Biochemist: What is the target, and what is the starting design?

The target is a two-component response regulator from Rhodovulum sp. PH10, possibly just one domain of it: MARILVIDDDELVRTSLRVLLETEGHELVLVENGRAGLASAGATPFDLVICDVFMPEMDGFETIRALHRRHPSLPVLVMSGNRIERTGAPAPDFLRMAVDLGAVGSLRKPLQASEILAAVARCLAVRPGPAT

The starting design is a 73-residue minibinder: QRSPRSLVSALRFIRGMVSDIPDDEELRERLLRRLERLIADFFRTRDAREAEREAYEILREMREYFERRREAA

Backbone model:
Amino acid sequence: MARILVIDDDELVRTSLRVLLETEGHELVLVENGRAGLASAGATPFDLVICDVFMPEMDGFETIRALHRRHPSLPVLVMSGNRIERTGAPAPDFLRMAVDLGAVGSLRKPLQASEILAAVARCLAVRPGPAT
Amino acid sequence: QRSPRSLVSALRFIRGMVSDIPDDEELRERLLRRLERLIADFFRTRDAREAEREAYEILREMREYFERRREAA
């Protein structure tokens, strides 16, 4: 069981993740933008953040950078849209850019339930405890 | 704020989740047909509220499926 912050401007996506992850026993907090996400992460502890990189008010990359700066041990899993269709070639590597800003993993939409669950489990498993 | 492209992206996200239903082919097939109809209707009418309401119905059925599957496991 984990406490997960979901930052996505789309209510359907947020609700879809709630359906999937709450039935696995996780507690979710859902926010619609990066500003609300940063406020929530500062107000209560979380085990994982799931963040969309394409949001209108504060883009997801800015949000990831701020989360990493403020909460360096909080894993961030990013999601991005499908970008391959414009030229027939792979889109710019937004996922690599997210990792450069401190994300611990990435998912490319559209997603299957098994992919989401595996990514979440992996992010929760690699979170190290404090050094002793 | 929701754009028409953002809504279609969200509906495709749900479609990906529905297509991963492993044990109930009848449910999977029915929900996929509803999603395809829902997307086509949205392109025709641009009624985002109706599209969202239908999507919530689909998500409720998925919640019931996952809860049954977890309980059975």

Structural biologist: Every structure and effect here comes from prediction, with no binding measurements behind it. The binder lays helices 1 and 3 against the target helix running from E11 to T23. Binder helix 1 also reaches the target's K109 to I116 stretch, with binder F13 wedged between the two regions.

Biochemist: What happens with M to I at position 17 and F to L at position 66?

Structural biologist: The pair is predicted to be strongly beneficial and becomes the template. In helix 1, I17 keeps methionine's contact with target S16. In helix 3, L66 still touches target T23 but gives up target L20, which binder I21 now meets, along with target A113. The smaller leucine may let helix 1 settle closer, though this mutant cannot separate the edits.

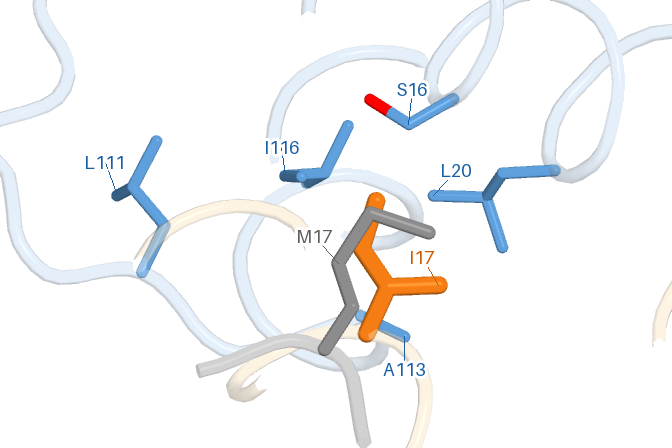
M to I at binder position 17 near target S16, L20, L111, A113 and I116, with the old side chain gray, the new one orange and target residues blue. Dashes in these pictures mark polar contacts in a single prediction; the discussion ignores those that don't recur across predictions.

Biochemist: And L to F at position 7, in helix 1?

Structural biologist: That is expected to reduce affinity. Leucine only grazes target L12, whereas phenylalanine rests against it, and binder L66 picks up target V19. These added contacts don't explain the setback.

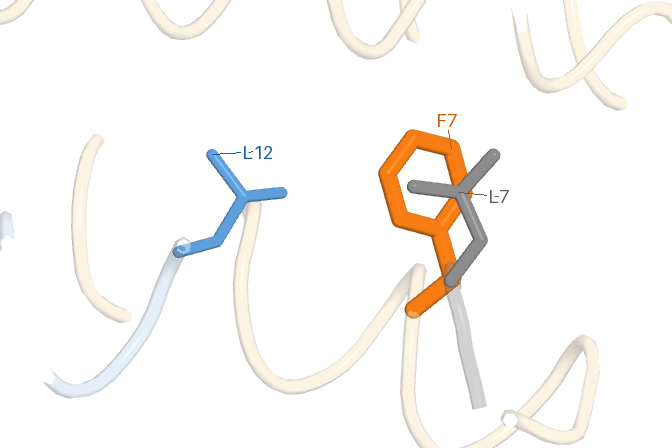
L to F at binder position 7, with target L12.

Biochemist: How about L to I at position 59 with L to A at position 66?

Structural biologist: It is predicted to be severely deleterious, and no reliable binding mode emerges. In the template, these helix 3 leucines cover target T15, S16 and T23. Isoleucine branches closer to the backbone and alanine has little reach, so either could spoil the fit.

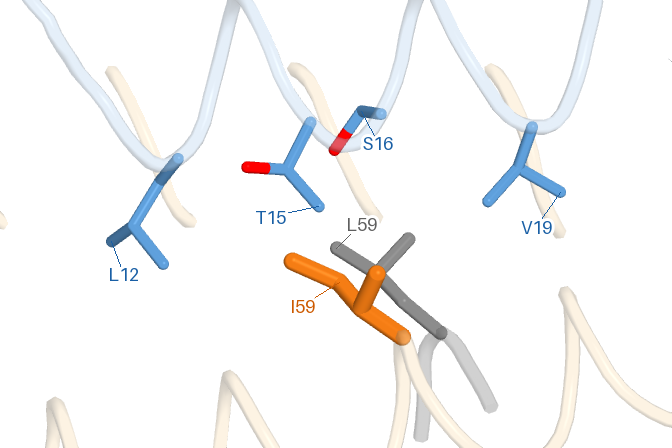
L to I at binder position 59, with target L12, T15, S16 and V19.

Biochemist: What does D to N at position 20 do?

Structural biologist: Affinity is expected to fall sharply, with the binder's placement left uncertain. The aspartate, in helix 1, touches target Q112 and hydrogen-bonds to the backbone of target A113 and S114 and to the serine side chain. Those two residues begin a helix, where exposed NH groups welcome negative charge. Asparagine is similar in size but neutral, so I infer that charge matters.

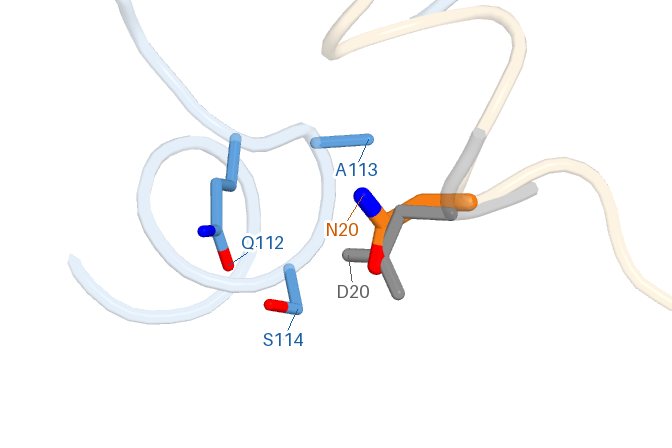
D to N at binder position 20, with target Q112, A113 and S114.

Biochemist: What about R to E at both positions 2 and 63?

Structural biologist: The prediction is strongly deleterious, with no dependable pose. Binder R2, in the opening loop, forms a salt bridge with target D10, and binder R63, in helix 3, forms one with target E22. Glutamates would turn both attractions into repulsions, probably outweighing any relief from R63's closeness to target R18.

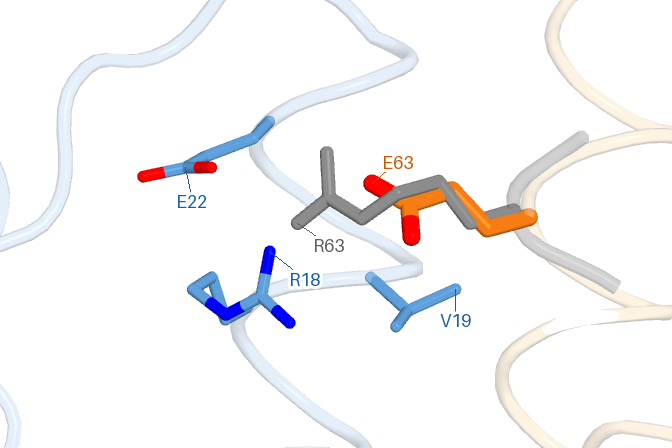
R to E at binder position 63, with target R18, V19 and E22.

Biochemist: And A to L at position 55?

Structural biologist: This mutant is expected to reduce affinity. Both side chains contact target L12 from helix 3, so the extra bulk finds no new partner. Alanine may already fill the available space.

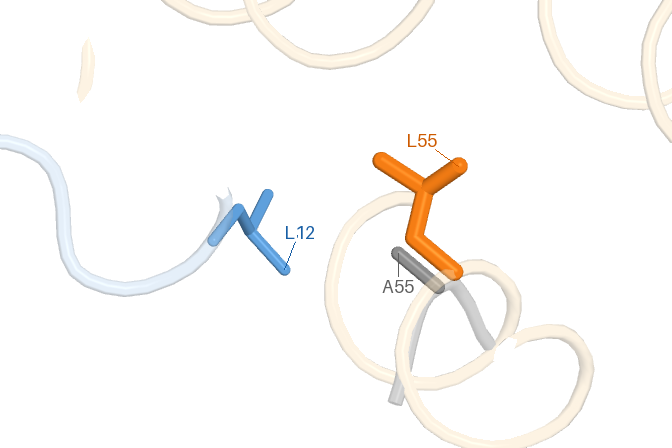
A to L at binder position 55, with target L12.

Biochemist: How does G to T at position 16 fare?

Structural biologist: It is predicted to be beneficial and joins the template. Glycine, in helix 1, only brushes target L111 to A113, while threonine lies against target Q112 and hydrogen-bonds to the target A113 backbone, taking over both contacts from binder D20. Binder R12 gains target P110, and binder F13 trades target V13 for L20 and Q112. A small polar side chain seems to suit this exposed backbone.

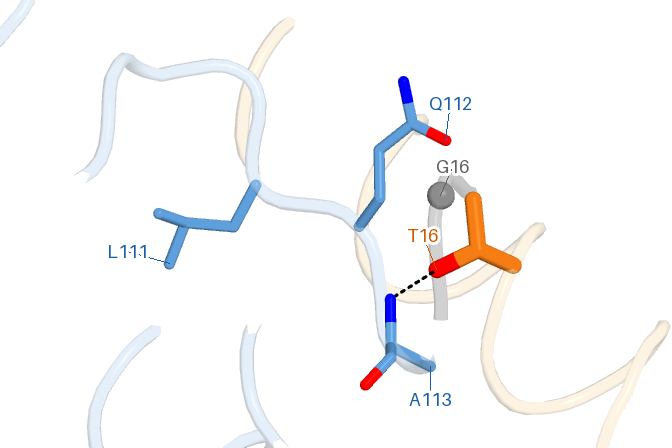
G to T at binder position 16, with target L111, Q112 and A113.

Biochemist: What of R to K at position 2 with A to I at position 55?

Structural biologist: Together they are expected to reduce affinity greatly, and the binder finds no convincing position. Lysine keeps the charge facing target D10 but lacks arginine's forked hydrogen-bonding tip. Isoleucine may crowd target L12, consistent with the leucine result, but either edit could be responsible.

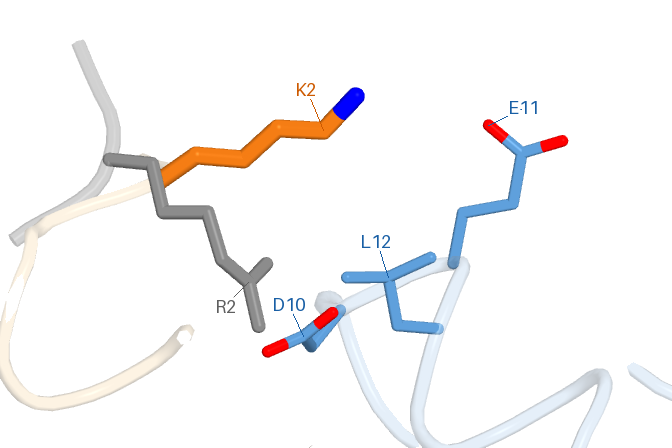
R to K at binder position 2, with target D10, E11 and L12.

Biochemist: Suppose L goes back to F at position 66?

Structural biologist: That is predicted to be highly deleterious. Phenylalanine still touches target T23, but binder I21 loses target L20 and binder R12 loses target P110. The ring may prop helix 1 away, suggesting that leucine contributed to the first mutant's gain.

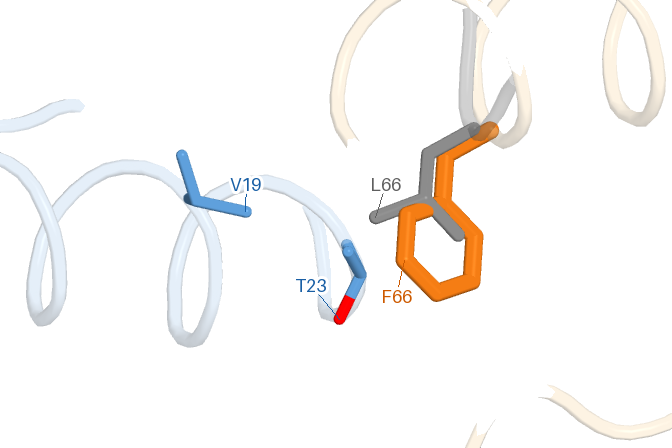
L to F at binder position 66, with target V19 and T23.

Biochemist: And S to T at position 9 with L to W at position 59?

Structural biologist: A large drop in affinity is expected, with no trustworthy pose. Binder S9, in helix 1, sits against target P110, and binder L59 now spans target T15, S16 and V19. Tryptophan could be too bulky for that helix face, although threonine's added methyl may also interfere.

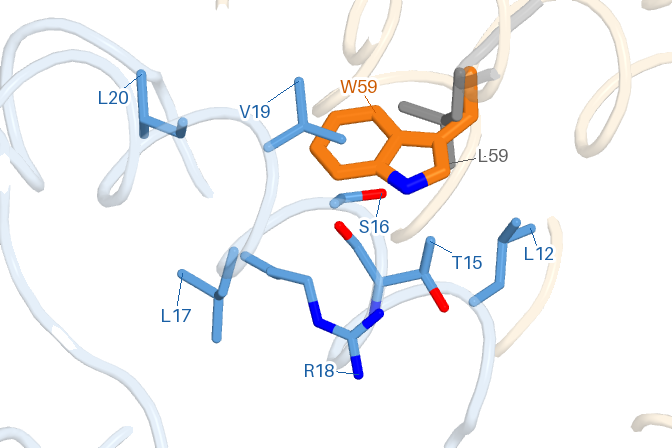
L to W at binder position 59, laid onto the template's pose, with target L12 and T15 through L20.

Biochemist: What about S to R at position 9?

Structural biologist: It is predicted to be deleterious. Arginine gives up serine's contact with target P110 and finds no lasting partner. Binder R12 also loses that proline, and binder F13 loses target Q112. A compact residue seems to fit better here.

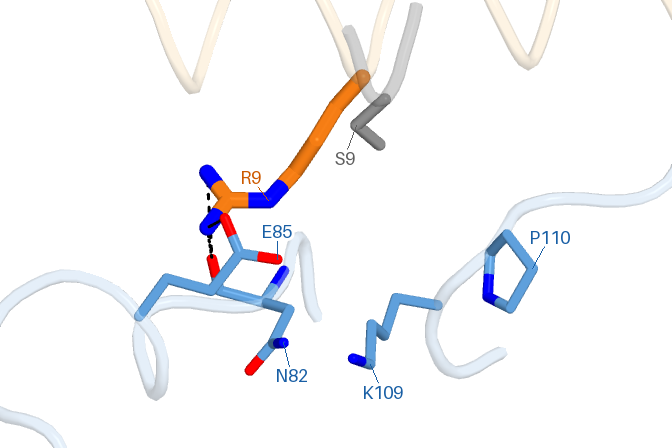
S to R at binder position 9, with target N82, E85, K109 and P110.

Biochemist: And L to S at position 59?

Structural biologist: This is expected to reduce affinity drastically, leaving no well-defined complex. A short, polar serine probably cannot cover target T15, S16 and V19 as leucine does. All the replacements tried here are consistent with a need for leucine's shape, though only this one stands alone.

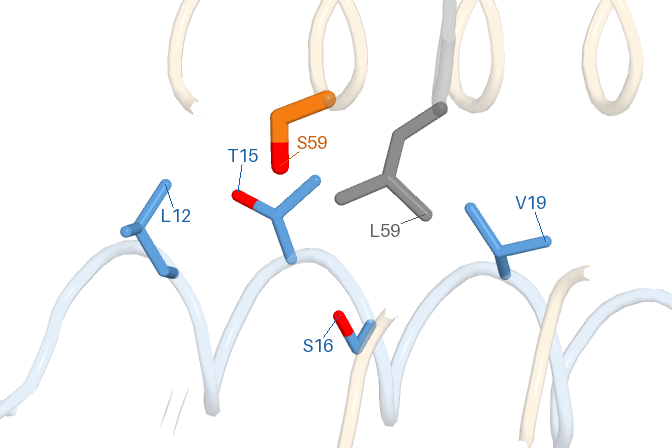
L to S at binder position 59, with target L12, T15, S16 and V19.

Biochemist: What does L to Q at position 7 give?

Structural biologist: A strongly deleterious prediction. Glutamine loses the light touch on target L12, and binder Y56 loses target T15, although binder R2 gains packing on target D10 and binder M62 on target V19. Since phenylalanine also does worse, leucine may help hold the binder's own helices together, but that is an inference.

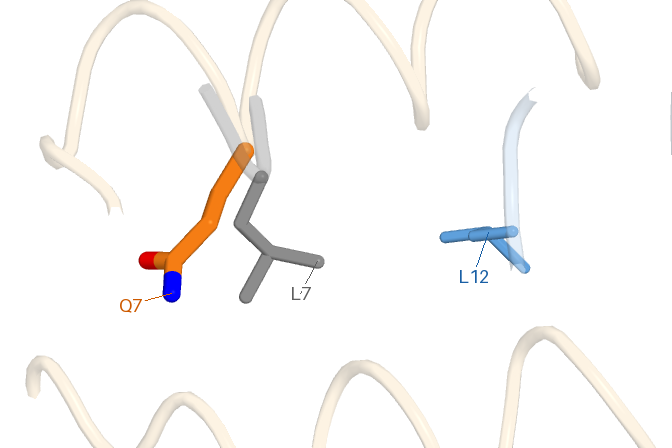
L to Q at binder position 7, with target L12.

Biochemist: How about R to K at position 12, in helix 1?

Structural biologist: Affinity is expected to decline. Lysine keeps the positive charge and the contact with target P110, while binder I21 slips off target L20. The local contacts offer no clear reason.

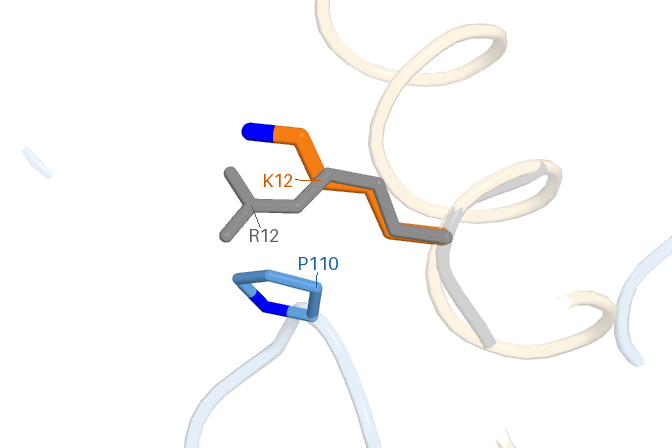
R to K at binder position 12, with target P110.

Biochemist: And S to R at position 6 with D to E at position 20?

Structural biologist: These are expected to enhance affinity, and both enter the template. By now binder S6 only skims target D10, and binder D20 only skims target A113. The longer replacements reach further from helix 1: R6 forms a salt bridge with target D9, and E20, still negative, hydrogen-bonds to the target S114 backbone. Binder R63 also gains target V19. Neither edit can be credited alone.

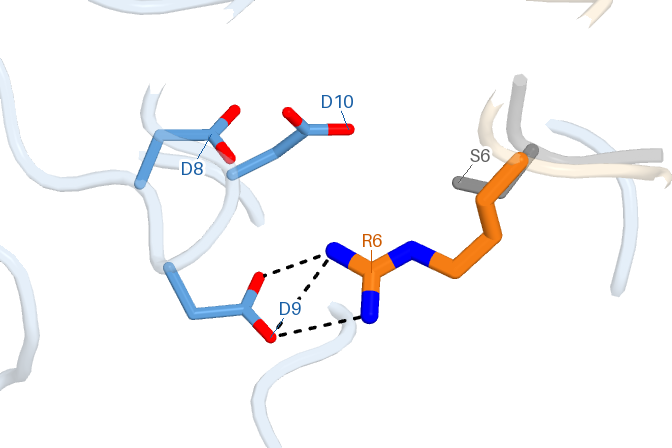
S to R at binder position 6, with target D8, D9 and D10.

Biochemist: What about V to L at position 8 with Y to H at position 56?

Structural biologist: The combination is predicted to be neutral, so the template stays. Position 8, in helix 1, has no persistent target contact either way. In helix 3, histidine covers target E11, L12 and T15 as tyrosine does, without the hydrogen bond to the L12 backbone. Ring packing may matter more than that bond.

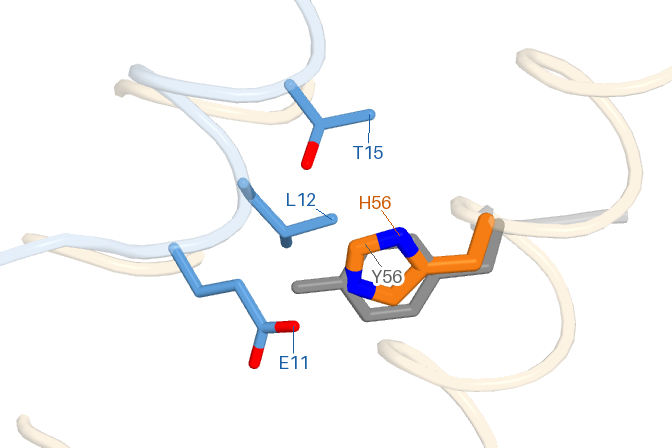
Y to H at binder position 56, with target E11, L12 and T15.

Biochemist: And I to V at position 14 with L to F at position 66?

Structural biologist: That is predicted to be strongly deleterious. The shorter valine, in helix 1, leaves target L12 and only grazes target S16. F66 adds target V19 to T23, and binder T16 and E20 each gain a contact. However, binder F13 exchanges target L20 and L111 for V13, and binder R12 loses target P110. F66 is already unfavorable alone, so valine's share is unclear.

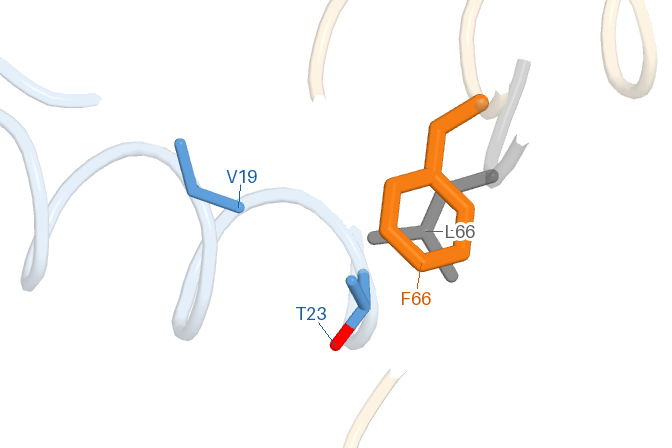
L to F at binder position 66, with target V19 and T23.

Biochemist: Which design comes out best?

Structural biologist: The one carrying S to R at position 6, G to T at 16, M to I at 17, D to E at 20 and F to L at 66. It has a confidently modelled interface and is expected to bind far better than the start.

Its sequence is: QRSPRRLVSALRFIRTIVSEIPDDEELRERLLRRLERLIADFFRTRDAREAEREAYEILREMREYLERRREAA

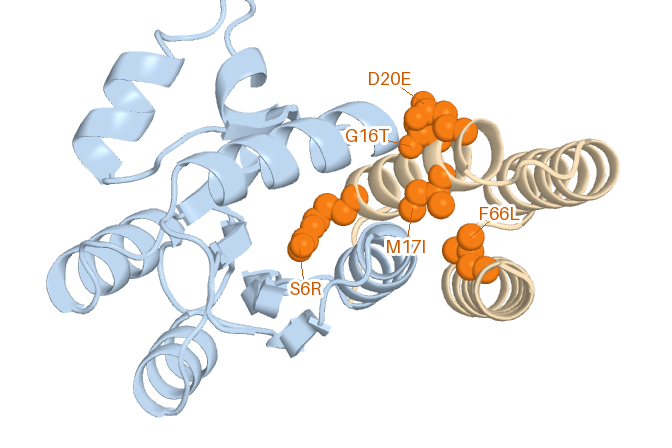
The final complex, with the target pale blue, the binder pale orange and side chains that differ from the start as orange spheres.

Biochemist: So what does this target want from a binder?

Structural biologist: The predictions favor a closely fitted hydrophobic center. Binder F13, never itself edited, lies among target L17, L20, L111 and I116, with binder I17 and I21 also on target L20. Binder A10, I14, a small residue at 55 and a ring at 56 surround target L12. Leucine is preferred at binder positions 7, 59 and 66.

Around that center, they favor binder arginines at 2, 6 and 63 facing target D10, D9 and E22, and binder S9 and R12 beside target P110. Threonine at 16 and an acidic residue at 20 suit the exposed backbone of target A113 and S114.

They argue against extra bulk at binder positions 9, 55 and 66, aromatic or polar replacements at 7, a small polar residue at 59, neutralizing position 20, and reversing the charges at 2 and 63 together.